A lysine projects from a helix of chorismate mutase, setting a positive charge among the isoleucines of the site considered here. The binder is a nanobody, with residues numbered sequentially along the chain rather than by an antibody convention. All structures and binding effects described here are computed, and none has been measured.

The target sequence is: MPDDIGVISMVTKAVRGAIKVEDNRAMLIQEASIRLMKELITRNSIAEMDVVSIIFSITKDLTRLNPATSLRSIGFHEIPLFCVQEAFIEGQHSRIIRVLLTFNADEEKTPQPVYLNGAEILRPDLTA

The starting binder is: QVQLQESGGGLVQAGGSLRLSCAASGSISDALSLDWDRQAPGKQRELVATIYKDGDISYADSVKGRFTISRDNAKNTVYLQMNSLKPEDTAVYYCNALLKDSGGIWRVYWGQGTQVTVSS

Computed backbone of the complex, before any changes:
């Protein structure tokens, strides 16, 4: 019987990230969206062929640009992109873009989340 | 593996101009983004200018109208034309590129930086 030791199993994994946007301006939303995505894909060593989908959410006070549209600027034409409005909860943090990136990876990979530009307050447990 | 090397920095009087160059050891035509960042002593690195893959360009508010980013794909070079320089523009300037490596993995490649000093 052949031994399965050394066979690398690819599984579907997900990684989250968020960034706070300085103001509700289209260029700032674009810059923030791309900065967040650049950090996610590089920190997790993601190959383009392994990306399954990218889902953004935005708080309702960000109205000038769809973050998914921002990714077209960096050539993300073939990856399924979706953006939703974050559910409004009183006391929630303002001007937040969140992302859920779903990708295929080695079973042993530990996804590395990214929280930038003030969004670190959403996950204080990750700053220890 | 792409290597980036900045040049063109130096000492310049306020109101003057400099042109920075960033030479790449390989093709930058497929870069998802090409950036100039800067870092002043004791401050965080900040984005100065970006060319995106679709050709869109963005600038930090503090440099808009004074700085121009451009590229020459045939020479694998990115430029930053800096006009009307101010003492607050004093920093080490870095170029970087978001590219896929030979394995198809997205990576950011950084240059070593070039010092720009603007005297009053």
């Amino acid at each position: 019987m052949p031994d399965d030791i050394g066979v690398i199993s690819m599984v579907t994994k997900a990684v989250r990230g968020a960034i706070k946007v300085e103001d509700n301006r289209a260029m700032l939303i674009q810059e923030a969206s791309i900065r967040l995505m650049k950090e996610l894909i590089t920190r997790n060593s993601i190959a383009e062929m392994d990306v399954v989908s990218i889902i953004f959410s935005i708080t309702k006070d960000l109205t000038r640009l769809n973050p998914a549209t921002s990714l077209r600027s960096i050539g993300f034409h073939e990856i399924p992109l979706f953006c939703v409005q974050e559910a409004f909860i009183e006391g929630q943090h303002s001007r937040i873009i969140r992302v859920l990136l779903t990708f295929n990876a080695d079973e042993e990979k530990t996804p590395q989340p990214v929280y930038l530009n003030g969004a670190e307050i959403l996950r204080p447990d990750l700053t220890a | 593996q792409v290597q980036l090397q900045e040049s063109g920095g130096g000492l310049v009087q306020a109101g003057g101009s400099l042109r920075l160059s960033c030479a790449a050891s390989g093709s930058i035509s497929d870069a998802l983004s090409l950036d100039w960042d800067r870092q002043a002593p004791g401050k965080q690195r900040e984005l100065v200018a970006t060319i995106y893959k679709d050709g869109d360009i963005s600038y930090a508010d503090s440099v808009k109208g004074r700085f121009t980013i451009s590229r020459d794909n045939a020479k694998n070079t990115v430029y930053l034309q800096m006009n009307s320089l101010k003492p607050e523009d004093t920093a080490v300037y870095y170029c970087n590129a978001l590219l896929k490596d030979s394995g198809g993995i997205w990576r950011v490649y950084w240059g070593q930086g070039t010092q720009v000093t603007v005297s009053s």

In the starting model, binder Ser33 and Asp35 meet that lysine, Lys38. CDR2 lies against target Ser73 and Ile74, while CDR3 reaches Glu48 and rests Trp106 on a hydrophobic patch. Each variant is compared with the reference, the best design so far, which is initially the starting binder.

The binder is first altered by changing Gly104 to Leu in CDR3, and its predicted grip loosens. The glycine makes a backbone hydrogen bond with target Glu48, whereas the leucine hardly reaches that residue, and the pose shifts. Binder Arg45 gains a salt bridge to target Glu39 and Trp106 a hydrogen bond to Glu48, but Tyr52 and Lys53 lose contacts with target Ser73 and Ile74. The loop may need glycine's small size or flexibility, so it stays.

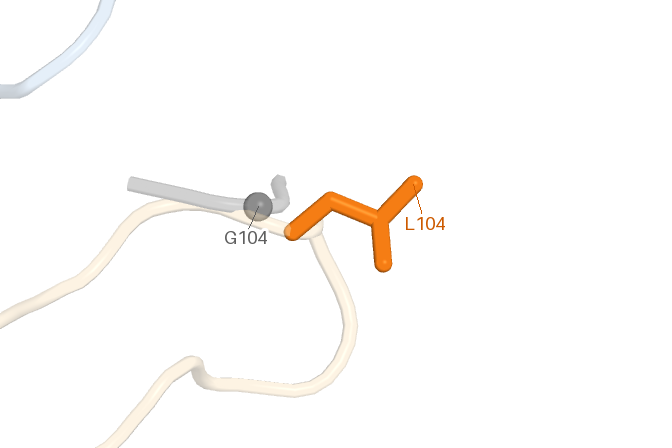
Gly104 to Leu, with the old binder laid onto the new pose, old side chains in gray and new in orange; target residues, blue in these close-ups, are too distant to be drawn here. Only one of the repeated predictions is pictured each time, with dashes for its possible hydrogen bonds; a bond that most other predictions lack is treated as absent in the text.

Substituting Leu32 to Gln in CDR1 is predicted to weaken binding. The leucine packs against target Ile74 and Phe76, while glutamine only grazes Ile74. A polar amide is probably a poor partner for these hydrophobic side chains, and the leucine is retained.

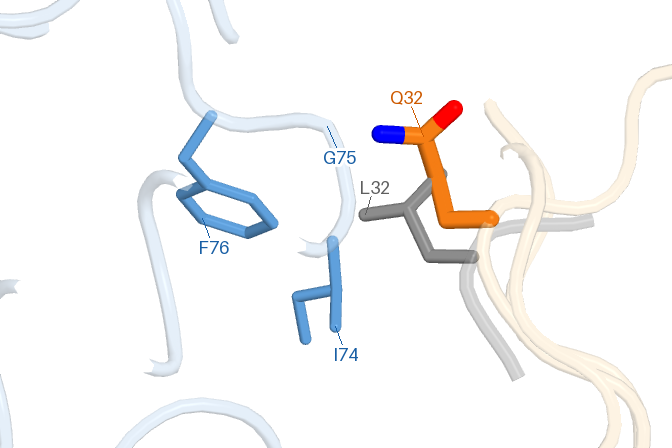
Leu32 to Gln, with target Ile74, Gly75 and Phe76.

In the model, Arg107 to Lys in CDR3 leaves the binder about as sticky as before. Both positively charged side chains merely brush target Thr42, so there is little to gain or lose. The reference is unchanged.

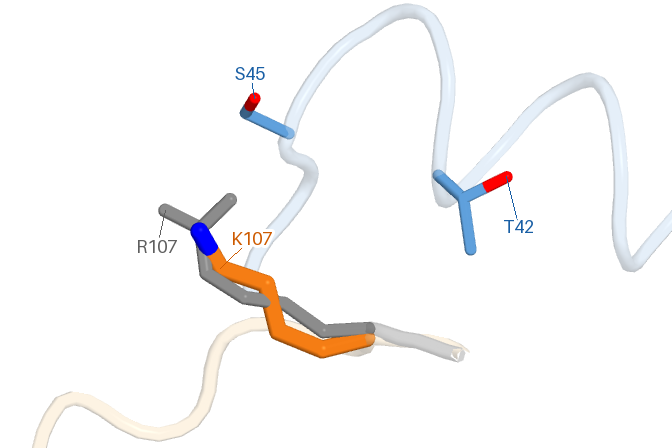
Arg107 to Lys, with target Thr42 and Ser45.

Against the reference, the Lys53 to Leu variant ranks higher for predicted binding. Either residue at this CDR2 position pairs its backbone with target Ser73 and packs on Ile74, so the contacts alone do not explain the gain. Leucine plausibly suits the isoleucine better because it brings no charge to a hydrophobic surface. This variant becomes the reference.

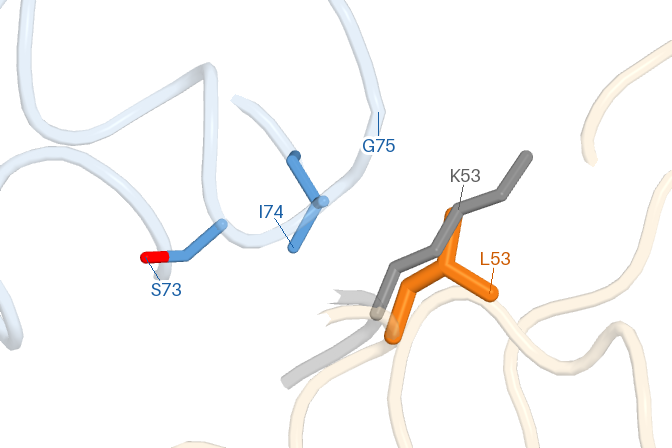
Lys53 to Leu, with target Ser73, Ile74 and Gly75.

Changing the neighboring Asp54 to Leu keeps the modelled grip much as it was. Leucine preserves the backbone hydrogen bond and packing with target Ser73 but loses the aspartate's additional hydrogen bond. Binder Asp56 now bonds to Ser73, which may compensate. Asp54 stays.

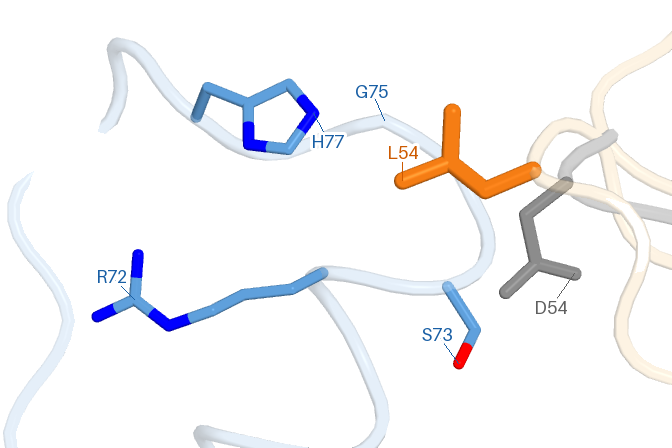
Asp54 to Leu, with target Arg72, Ser73, Gly75 and His77.

The calculation predicts weaker binding for Leu32 to Phe. The ring packs on target Ile74 as leucine does, but binder Trp106 loses its contact with target Ile79. Taken with the glutamine result, this suggests that size and shape matter here as well as hydrophobicity. Leu32 is again kept.

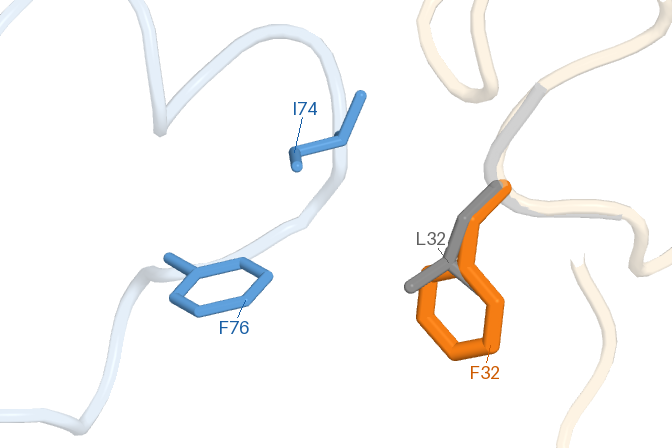
Leu32 to Phe, with target Ile74 and Phe76.

Arg107 to Val makes the modelled binder neither appreciably more nor less sticky. Arginine skims target Thr42 and Ser45, and valine skims only Thr42. Since both lysine and a short, uncharged residue are tolerated, this side chain appears peripheral to binding. The reference keeps its arginine.

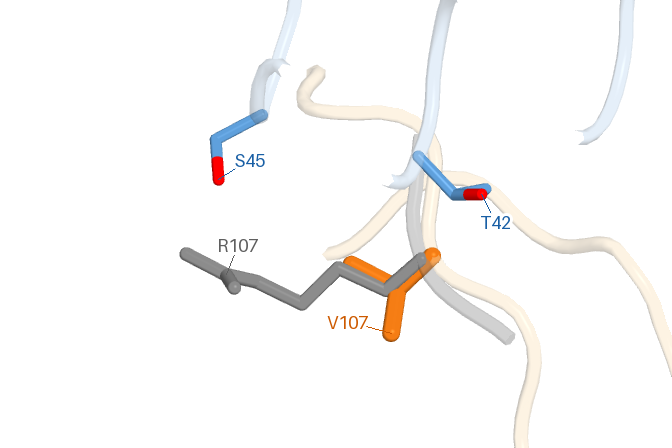
Arg107 to Val, with target Thr42 and Ser45.

The Tyr52 to Arg variant ranks about level with the reference for predicted binding. In CDR2, the tyrosine packs on target Ile34 and Ser73, and the long arginine reaches Gln30 and Ile74 as well. However, binder Asp54 loses a hydrogen bond to Ser73, perhaps offsetting the wider coverage. The substitution is not adopted.

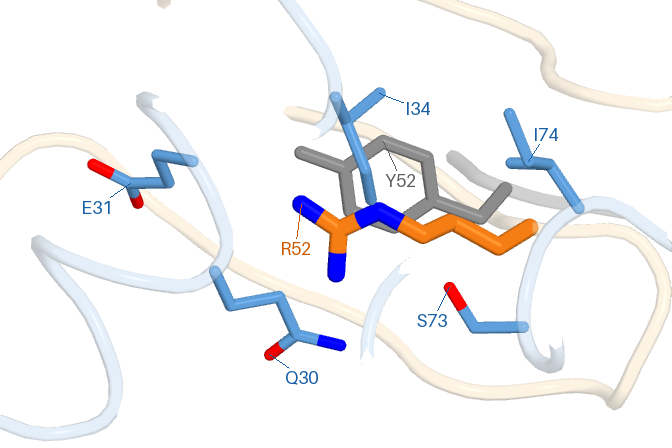
Tyr52 to Arg, with target Gln30, Glu31, Ile34, Ser73 and Ile74.

Altering Ser33 to Thr in CDR1 tightens the predicted grip. Both residues carry a hydroxyl and both hydrogen-bond to target Lys38, so no new contact accounts for the result. Threonine's extra methyl group may steady the hydroxyl or fill space near target Ile34 and Ile74. Thr33 joins Leu53 in the reference.

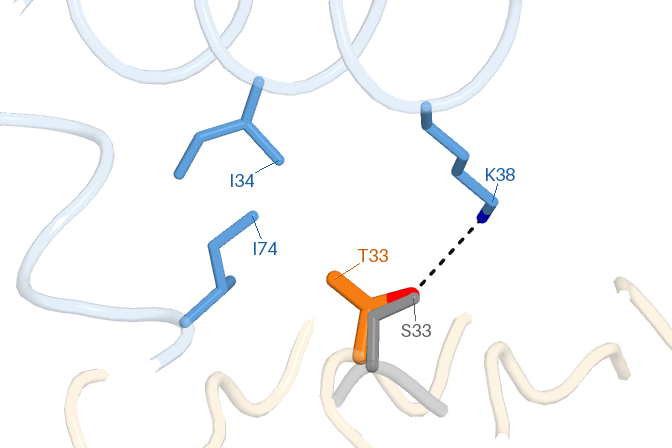
Ser33 to Thr, with target Ile34, Lys38 and Ile74.

Gly103 to Asn in CDR3 is predicted to leave binding essentially unchanged. Each residue makes only a glancing contact with target Ala47, and the added amide finds no partner on the target. This position accepts a side chain without evident benefit, and the glycine remains.

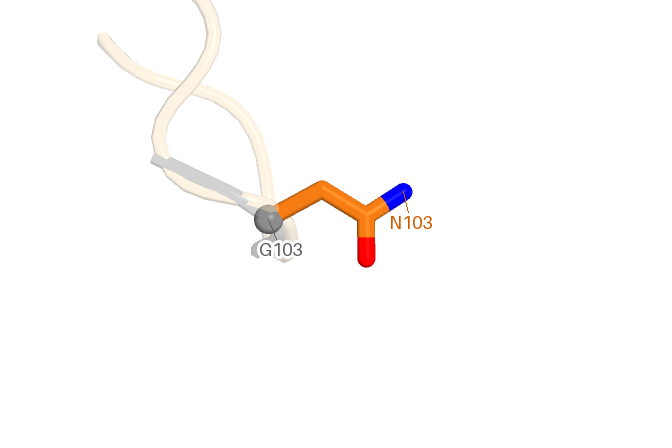
Gly103 to Asn, with no target residue near enough to be drawn.

With Lys100 to Tyr in CDR3, the modelled binder becomes far less sticky. The lysine both packs against target Glu48 and forms a salt bridge with it, whereas uncharged tyrosine keeps only the packing. CDR2 also suffers at target Ser73, where the Tyr52 packing, the Leu53 backbone bond and an Asp54 hydrogen bond disappear. The charge pair probably helps to seat the whole binder, and Lys100 is retained.

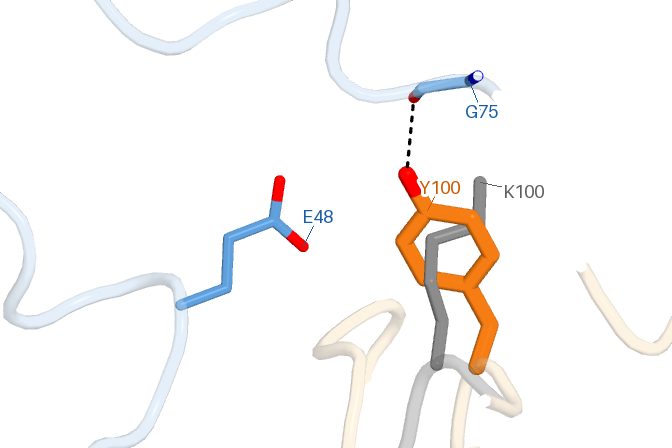
Lys100 to Tyr, with the old binder laid onto the new pose and target Glu48 and Gly75 drawn.

Set beside the reference, the Asp56 to Gln variant ranks about equally for computed binding. This CDR2 aspartate lies just within reach of target Gln30 and Ser73, and the longer glutamine forms a hydrogen bond to Ser73. Such a bond may do little more than replace one to water. Asp56 stays.

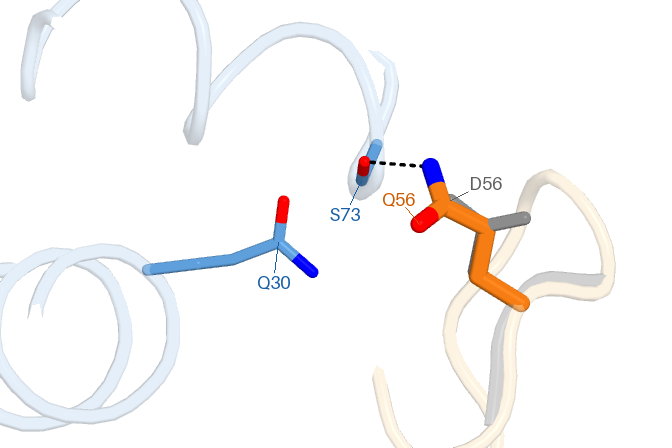
Asp56 to Gln, with target Gln30 and Ser73.

When the binder is altered by Ser58 to Tyr in CDR2, its predicted grip tightens. In the reference, the serine packs only on target Met27, while tyrosine covers both Met27 and Glu31. A broad ring is well suited to lie across the methionine and the nonpolar stem of the glutamate, which likely explains the gain. Tyr58 is carried forward.

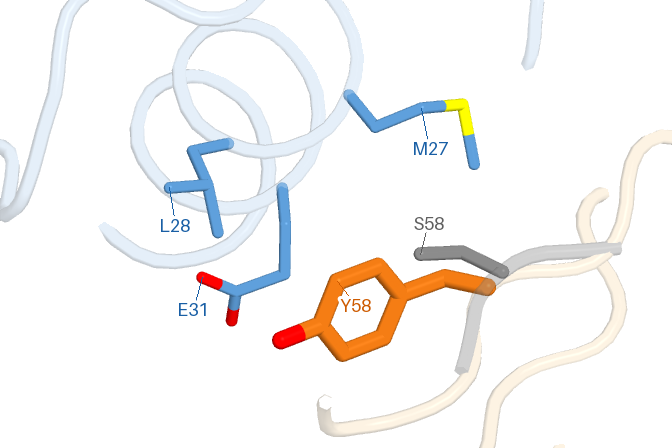
Ser58 to Tyr, with target Met27, Leu28 and Glu31.

Gly104 to Ile is computed to weaken binding. The backbone hydrogen bond to target Glu48 survives, but neighboring binder residues lose contacts: Lys100 its packing on Glu48, Ile105 its packing on Ala47, and Trp106 its backbone bond with Ile46. Leucine and isoleucine thus disturb different contacts, yet both results suggest that bulk here prevents the loop from settling well. Gly104 is kept.

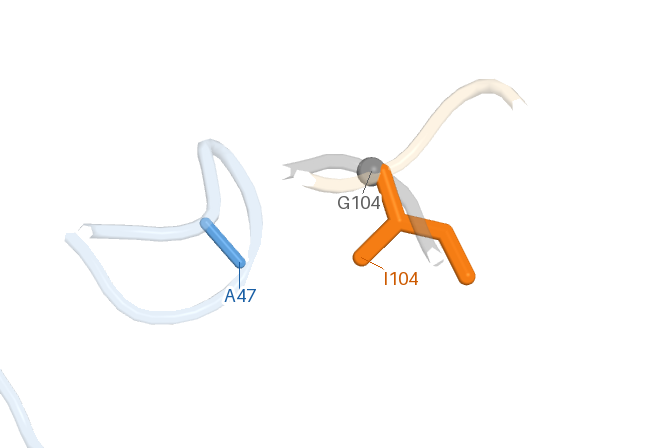
Gly104 to Ile, with target Ala47.

In the model, Tyr58 to Trp leaves the binder roughly as sticky as the reference. Tryptophan keeps the packing on target Met27 and Glu31 and adds a hydrogen bond to the Met27 backbone, while binder Asp56 gains one to target Gln30. These additions bring no clear advantage, suggesting that either ring supplies the useful coverage. Tyr58 remains.

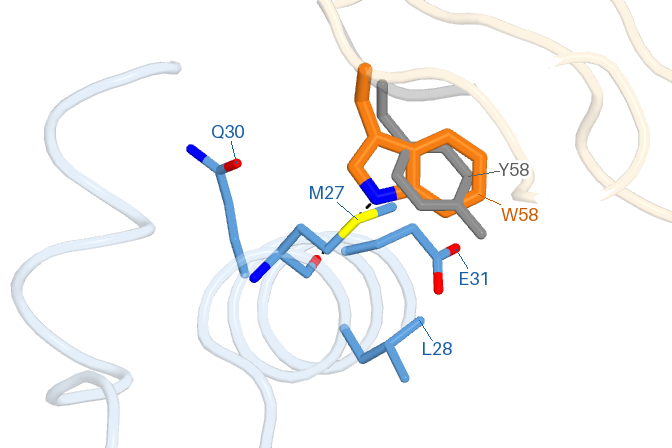
Tyr58 to Trp, with target Met27, Leu28, Gln30 and Glu31.

The best design overall combines Ser33 to Thr, Lys53 to Leu and Ser58 to Tyr. It ranks far above the starting binder for predicted binding, and its interface is modelled with confidence.

Its sequence is: QVQLQESGGGLVQAGGSLRLSCAASGSISDALTLDWDRQAPGKQRELVATIYLDGDIYYADSVKGRFTISRDNAKNTVYLQMNSLKPEDTAVYYCNALLKDSGGIWRVYWGQGTQVTVSS

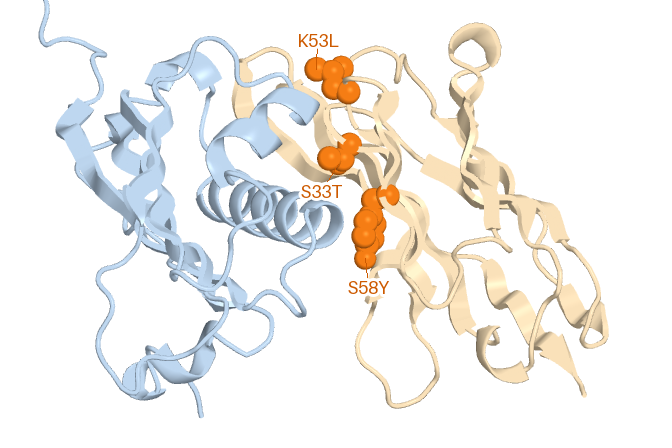
The whole final complex, with the target in pale blue, the binder in pale orange and the side chains that differ from the start as orange spheres.

For this target, the predictions favor a binder that answers the site's charges and fits its hydrophobic surfaces closely. Target Glu48 calls for a positive partner, supplied by Lys100, with Gly104 pairing along the backbone. Target Lys38 is met by the hydroxyl of Thr33 and by Asp35 and Asn96. Binder Trp106 covers the patch formed by Ile41, Ile46, Val51 and Phe76, and Asp61 pairs with target Arg25, although the roles of Asp35, Asp61, Asn96 and Trp106 rest on modelled contacts alone.

Near target Ile74, the predictions favor leucine at binder positions 32 and 53, with the backbones of 53 and 54 bonded to Ser73. Over target Met27 and Glu31, they favor an aromatic ring at binder position 58. The substitutions tried at binder positions 52, 54, 56, 103 and 107 make little computed difference, even when they add contacts. The changes to avoid are a bulky side chain at 104, a polar or larger residue at 32 and, above all, loss of the positive charge at 100.